User: Here is the target, a ParB-like nuclease domain-containing protein from Actinokineospora: MTGPSTPHPATHIGCHVFTFGTDRWCVTLAQELIAADPTAAEPHPHVGIGDLGVFLGGLVRIDPDHAMTRDLSLPLLIAPLPIGQGSVHVLIDGWHRVYRALSEGLTDLPAYVLTAATEQAARYPLPHYPRGPR

And the starting minibinder: QEEKKELRKLLAAFSRFLDKNNFKGLTPEDIAELFRKAFLSFFEENGFDYDDEDFRKRIEAIFDEFLRRAEEKNLSPLEVLEEIIEEYDKLQ

The predicted pose of the binder on its target:
Amino acid sequence: MTGPSTPHPATHIGCHVFTFGTDRWCVTLAQELIAADPTAAEPHPHVGIGDLGVFLGGLVRIDPDHAMTRDLSLPLLIAPLPIGQGSVHVLIDGWHRVYRALSEGLTDLPAYVLTAATEQAARYPLPHYPRGPR
Amino acid sequence: QEEKKELRKLLAAFSRFLDKNNFKGLTPEDIAELFRKAFLSFFEENGFDYDDEDFRKRIEAIFDEFLRRAEEKNLSPLEVLEEIIEEYDKLQ
């Protein structure tokens, strides 16, 4: 079996996918791009996490037992979601680490902020819509 | 009921997120788009069917009302969200 020679979300197998609205990213591919090219993301050693707690449980499902096993030294991944003429930063990986960190009283975590090019490369091209009974 | 309670939580969470993250450079239309994305994620997590026409129309009416109030009353996005949340409490 020959895997794909060109990384692309549509051909990845076993991908960790994050969804926000109709937008989806292959987190696995984003991590591979950063590993292959240090300029694929900007490192930020201390990104504030205090404002993210309000989204846990409602917008992002959290398994507390799983969260408490996470390695907090592994950087979060933040994607620049295009909105209007600019972008809004979306946390696409590390929500369980945020849960653990807040539980332990921490105020920040290390993160990578993807470049626009990396965000585009990791993005699934087709929109996602919530499933309903059919 | 349960749907209104969870939606109110989402609106309140999103209002706090906007206030804390200083999205002041975004137009009301940009913020409405962020709302739409957040609601779709909320629907995904809670198993709601966006293809249900009655449900979709109710959600789109919320977004239309948000845009109308933001423009007509010259209110900040946070103030509009607070008004909508109060009205949800009155709708049963």
């Amino acid at each position: 079996m020959t895997g794909p020679s060109t990384p692309h979300p549509a051909t990845h197998i076993g991908c960790h996918v994050f969804t926000f609205g109709t937008d989806r990213w292959c987190v696995t591919l984003a991590q591979e791009l950063i590993a292959a090219d240090p300029t694929a993301a900007e490192p930020h050693p201390h990104v504030g996490i205090g404002d993210l707690g309000v989204f846990l449980g409602g917008l992002v499902r959290i398994d507390p037992d799983h969260a408490m096993t996470r390695d907090l030294s592994l950087p979060l991944l933040i994607a620049p979601l295009p909105i209007g003429q600019g972008s809004v930063h979306v946390l696409i990986d590390g929500w369980h680490r945020v849960y653990r960190a807040l539980s332990e009283g921490l105020t920040d975590l290390p993160a990578y902020v993807l470049t626009a090019a990396t965000e585009q490369a990791a993005r699934y091209p087709l929109p996602h819509y919530p499933r309903g009974p059919r | 009921q349960e749907e209104k309670k969870e939606l109110r939580k989402l609106l309140a969470a999103f209002s706090r997120f906007l206030d804390k993250n200083n999205f002041k450079g975004l137009t009301p239309e940009d913020i409405a788009e962020l709302f739409r994305k957040a609601f779709l994620s909320f629907f995904e997590e809670n198993g709601f069917d966006y293809d249900d026409e009655d449900f979709r129309k109710r959600i789109e009416a919320i977004f239309d009302e948000f845009l109308r109030r933001a423009e007509e009353k010259n209110l900040s996005p946070l103030e509009v969200l607070e008004e909508i949340i109060e009205e949800y409490d009155k709708l049963q």

Where do they meet?

Model: Binder helix 1 lies against a target helix bearing Asp51, Val54 and Phe55. Binder helix 2 crosses the target's strand residues Phe20, Leu81, Ile83 and Val88, and its loops around Gly21 and Leu59. All structures and binding effects here come from calculation, not experiment.

User: What about the mutations D19S in helix 1 and F35M in helix 2? Neither original residue keeps a target contact.

Model: Predicted affinity rises, making this mutant the running best. The new residues also stay off the target. Binder Leu34 gains the target's Phe20 and binder Phe42 gains Gly58, while other contacts lapse, so any benefit seems indirect.

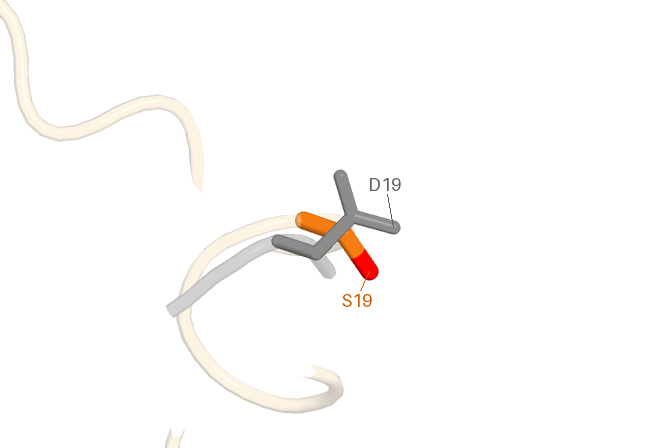
D19S, with the old side chain gray and the new orange; target residues, blue in these close-ups, are too distant to appear. The close-ups each come from a single predicted structure, whose polar contacts are dashed; the text follows the consensus of the predictions, so the two can differ.

User: Building on that, L34I, A38S and E45L in helix 2? Leu34 touches the target's Phe20 and Val88, Ala38 touches Phe20, and Glu45 forms a salt bridge and backbone hydrogen bond with Arg61.

Model: The calculation disfavors them. Ile34 trades the target's Phe20 for Ile83, Ser38 adds Leu59, and Leu45 rests on Leu59 through Arg61 without the salt bridge. Placing serine's hydroxyl among hydrophobic groups may be one cost.

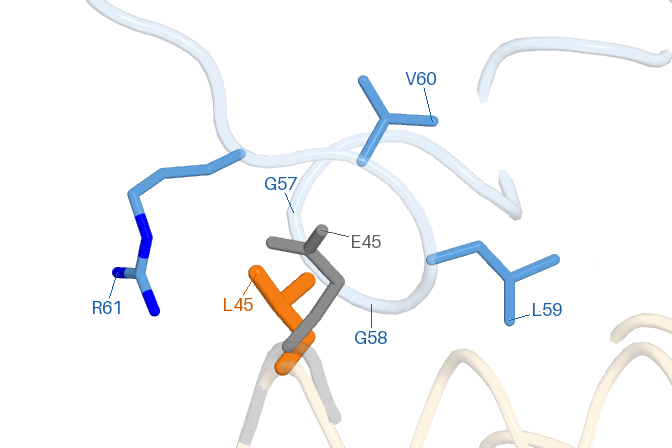
E45L beside target residues Gly57 through Arg61.

User: L34V and A38L, with D51N in a binder loop, where Asp51 grazes the target's Gly132 and Arg134?

Model: Predicted affinity falls. Leu38 reaches the target's Phe20, Phe55 and Leu59, but Val34 touches only Ile83, and Asn51 remains peripheral. Shortening position 34 may outweigh the gain at 38.

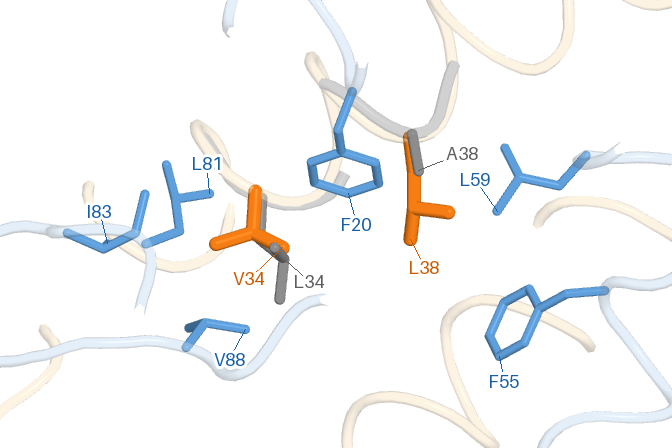
L34V and A38L with target Phe20, Phe55, Leu59, Ile83 and Val88.

User: E44L, E45H and N46Y? In helix 2, Glu44 hydrogen-bonds to the target's His128, Glu45 pairs with Arg61, and Asn46 bonds to Gly58's backbone.

Model: They are predicted to diminish binding. Leu44 meets the target's Pro130, His45 leans on Val60 and Arg61, and Tyr46 only brushes Gly58. That packing apparently cannot replace the combined polar bonds.

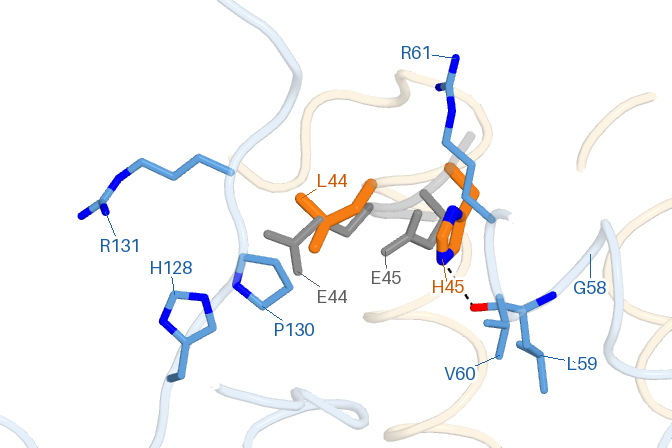
E44L and E45H near target Gly58, Val60, Arg61, His128 and Pro130.

User: L40A and E45D? Leu40, in helix 2, covers the target's Gly21 and Pro130.

Model: Predicted affinity decreases. Ala40 hardly reaches either, and Asp45 keeps the backbone bond to the target's Arg61 but loses the salt bridge. Both shorter side chains probably cover less surface.

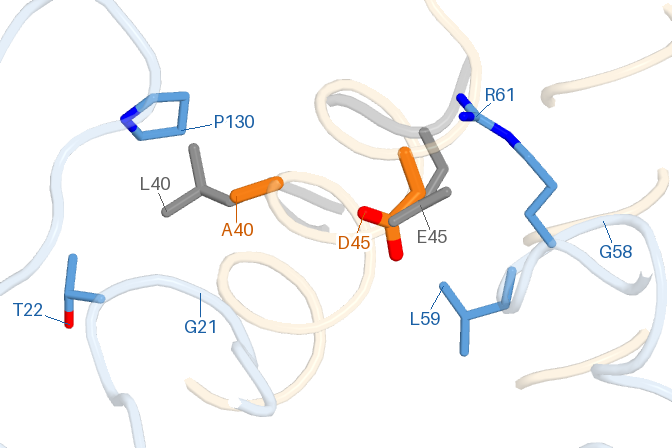
L40A and E45D with target Gly21, Arg61 and Pro130.

User: A13N, K20H and L34M? In helix 1, Ala13 sits against the target's Val54 and Phe55, and Lys20 against Asp51.

Model: This mutant is disfavored by the calculation. His20 hydrogen-bonds to the target's Asp51 and Met34 adds Ile83, but Asn13 loses Phe55 and merely grazes Val54. A polar amide may suit that hydrophobic patch poorly.

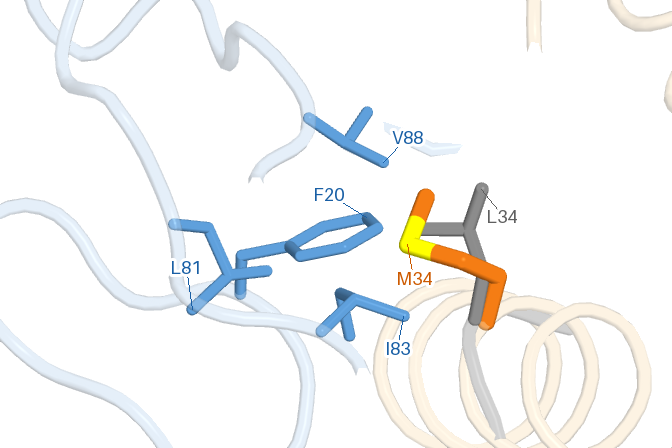
L34M among target Phe20, Leu81, Ile83 and Val88.

User: A38F, E45Q and D51N? The running best still has Ala38 on the target's Phe20 and Glu45 on Arg61.

Model: Predicted affinity is about unchanged, so the running best stays. Phe38 spans the target's Phe20, Phe55 and Leu59, while Gln45 loses its bonds to Arg61 and Asn51 skims Gly132. Gains and losses may cancel.

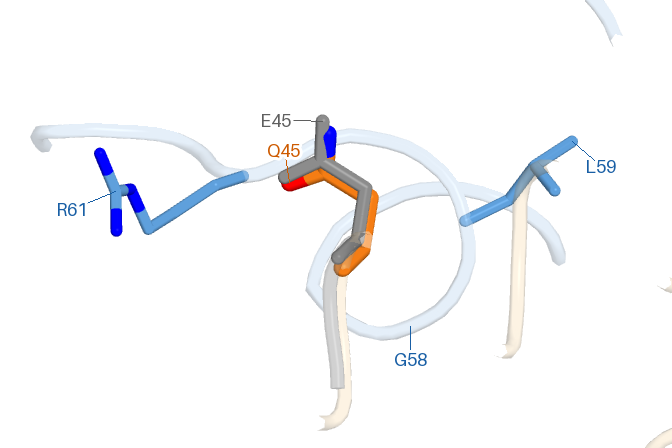
E45Q beside target Gly58, Leu59 and Arg61.

User: K37I, E45W and N46T? Lys37, in helix 2, lies along the target's Phe20, Gly21, Leu81 and Ile83, bonds backbone to backbone with Gly21, and forms a salt bridge with Asp23.

Model: Predicted affinity falls sharply, and the model cannot place the binder reliably. Losing lysine's combination of long hydrocarbon stem and charged tip is a plausible cause, though the other mutations could contribute.

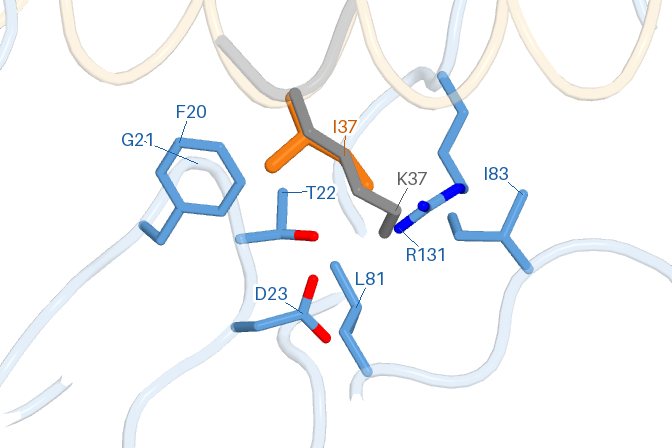
K37I with target Phe20, Gly21, Asp23, Leu81 and Ile83.

User: E33K, L40F and F42R, all in helix 2? Glu33 touches the target's Ile83, Leu40 touches Gly21 and Pro130, and Phe42 touches Gly58 and Leu59.

Model: The calculation strongly disfavors them. Lys33 keeps the target's Ile83, Phe40 adds Thr22, and Arg42 bonds to the backbone of Gly57 and Gly58 but leaves Leu59. The contacts hardly explain so large a drop; swapping a possibly buried ring for a charge might.

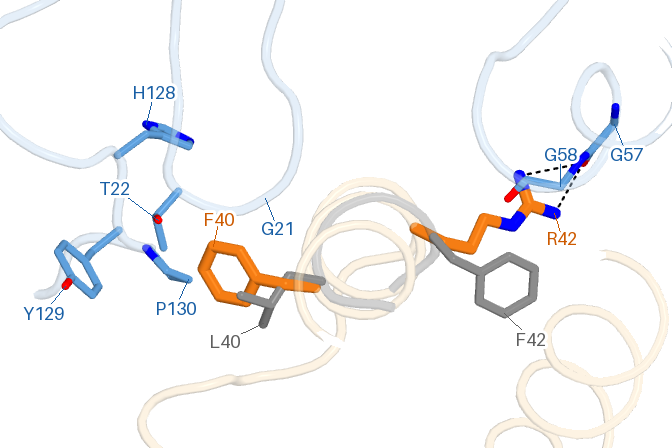
L40F and F42R with target Gly21, Thr22, Gly57, Gly58 and Pro130.

User: A13F and E44F? Ala13 touches the target's Val54 and Phe55, and Glu44 bonds to His128.

Model: Predicted affinity decreases. Phe13 additionally reaches the target's Leu59, but Phe44 finds no lasting partner. Crowding at 13 or the lost hydrogen bond could be responsible.

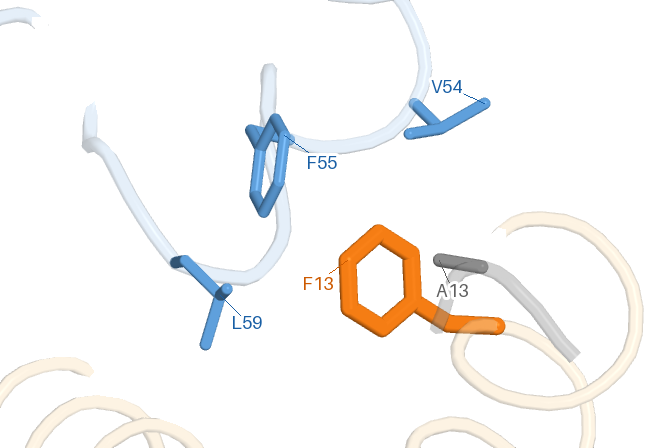
A13F against target Val54, Phe55 and Leu59.

User: F17L and L34A? Phe17, in helix 1, rests on the target's Phe55, and Leu34 on Phe20 and Val88.

Model: The pair is predicted to diminish binding. Both smaller side chains only skim their partners. Binder Arg16 and Lys20 gain salt bridges to the target's Asp51, seemingly too little to offset the thinner hydrophobic packing.

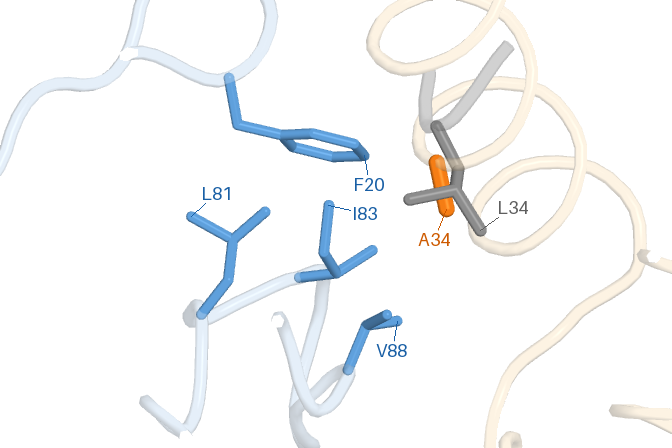
L34A with target Phe20, Leu81, Ile83 and Val88.

User: F23D, F42P and D49R? Loop residues Phe23 and Asp49 touch the target's Val88 and Pro133 respectively, and Phe42 touches Gly58 and Leu59.

Model: Predicted affinity falls steeply, and the binder shifts position. Asp23 and Arg49 lose the target, while Pro42 meets its Thr19. Proline may distort helix 2, on top of the loss of two aromatic rings.

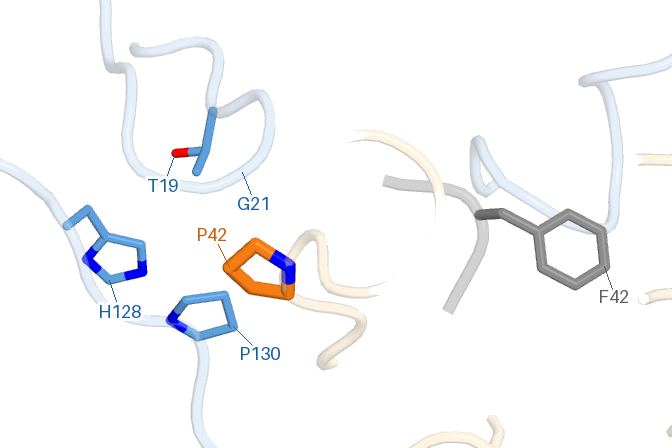
F42P, with the old binder overlaid on the new pose, near target Thr19, Gly21, His128 and Pro130.

User: R16Q, K37A and L40S? Arg16, in helix 1, touches the target's Val54, while Lys37 and Leu40 both meet Gly21.

Model: These are heavily disfavored by the calculation, leaving no trustworthy bound arrangement. Both mutants replacing Lys37 end this way, which suggests it is an anchor, though neither changes it alone.

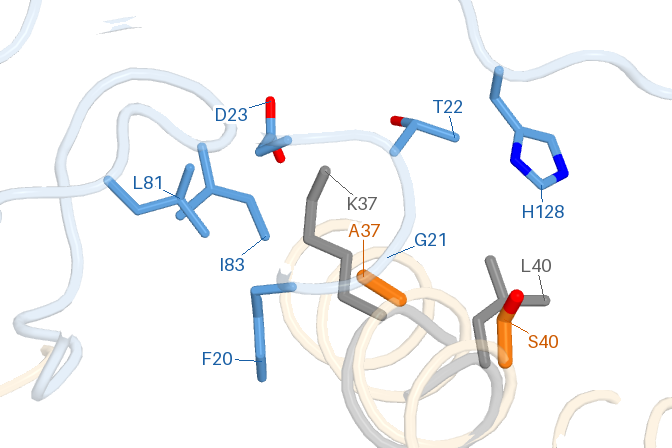
K37A and L40S near target Phe20, Gly21, Asp23 and Ile83.

User: N21Q and A38F? Loop residue Asn21 just brushes the target's Asp51, and Ala38 touches Phe20.

Model: Predicted affinity increases, and this becomes the running best. Gln21 lies on the target's Val88 and hydrogen-bonds to His89's backbone, while Phe38 joins Phe20, Phe55 and Leu59. Longer reach and fuller packing may both help, but A38F also appears in a neutral mutant, so it cannot take sole credit.

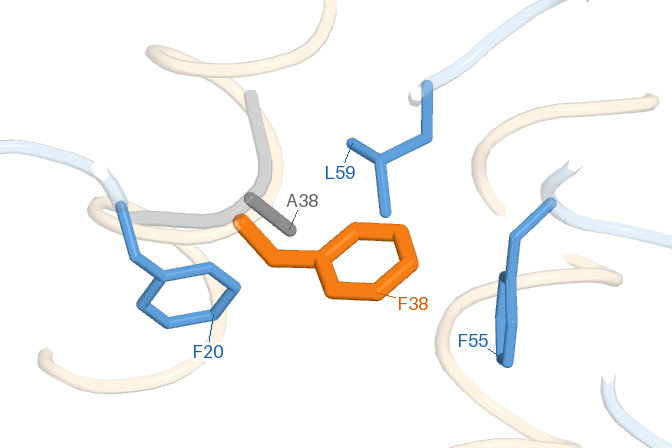
A38F among target Phe20, Phe55 and Leu59.

User: From there, K5R, R16V and E45N? Lys5, in helix 1, is off the target. Arg16 now touches the target's Val54 and pairs with Asp51, while Glu45 lies along Leu59 through Arg61, retaining its salt bridge.

Model: They are predicted to boost binding and give a new running best. Arg5 makes no steady contact, Val16 sits on the target's Val54 and Phe55, and Asn45 bonds to Leu59's backbone. Valine plausibly suits that hydrophobic patch, and both lost salt bridges appear dispensable here.

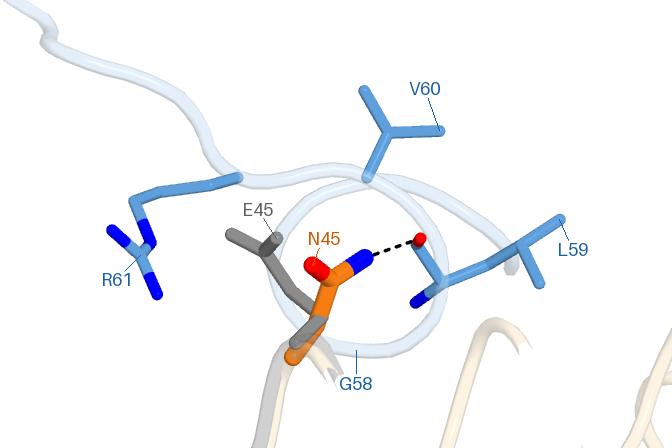
E45N beside target Gly58 through Arg61.

User: K24S and S41N? Loop residue Lys24 is off the target, and Ser41, in helix 2, bonds to the backbone of the target's Gly21.

Model: Predicted affinity falls. Ser24 stays clear, while Asn41 keeps that bond, adds one to the target's Thr19 backbone and touches Phe20 and Leu59. The contacts don't explain the decline, though asparagine may fit too tightly.

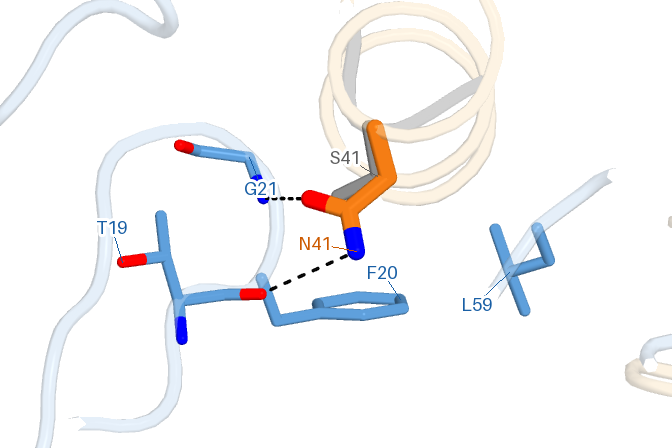
S41N with target Thr19, Phe20, Gly21 and Leu59.

User: K9R and N22D? Lys9, in helix 1, has no steady partner, and loop residue Asn22 grazes the target's Ser87.

Model: Predicted affinity holds roughly level, and neither is kept. Arg9 brushes the target's Gly58 and Asp22 still grazes Ser87, so both probably lie too far out to matter much.

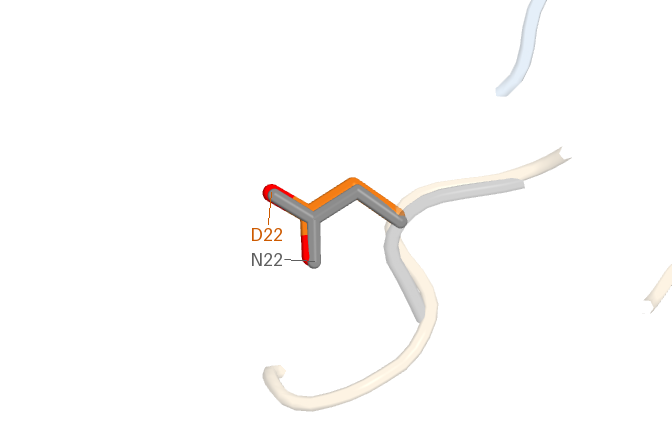
N22D, with no target residue near enough to draw.

User: Which design comes out best overall?

Model: The one carrying K5R, R16V, D19S, N21Q, F35M, A38F and E45N. It has a confidently modelled interface and far higher predicted affinity than the start: QEEKRELRKLLAAFSVFLSKQNFKGLTPEDIAELMRKFFLSFFENNGFDYDDEDFRKRIEAIFDEFLRRAEEKNLSPLEVLEEIIEEYDKLQ

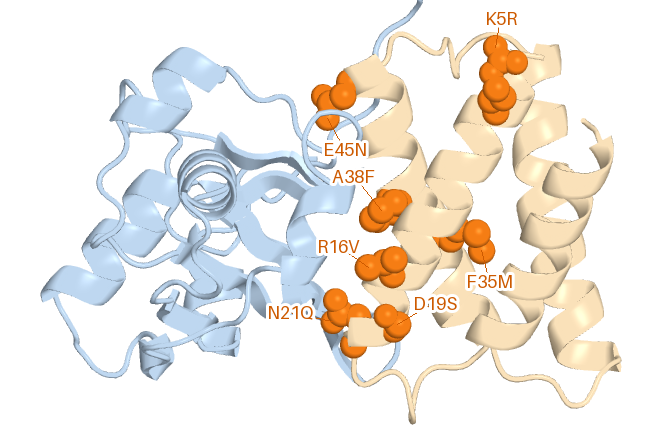
The final complex, target pale blue and binder pale orange, with side chains changed from the start as orange spheres.

User: What does this target want from a binder?

Model: The predictions favor a hydrophobic center, with binder Ala13, Val16 and Phe17 on the target's Phe55, Leu34 across Phe20, Ile83 and Val88, and Phe38 linking Phe20, Phe55 and Leu59. Binder Leu40 and Phe42 cover the target's loops, and Lys37 supplies both packing and a positive charge for the target's Asp23.

Around that center, they favor neutral polar side chains bonding to the target's backbone: Gln21 to His89, Ser41 to Gly21, Asn45 to Leu59 and Asn46 to Gly58.

Since the mutations come in groups, single-position lessons remain inferences. The predictions argue against replacing binder Lys37, putting charge or proline at 42, shrinking 17, 34 or 40, and enlarging 13 or 41. Extra contacts alone do not ensure higher predicted affinity.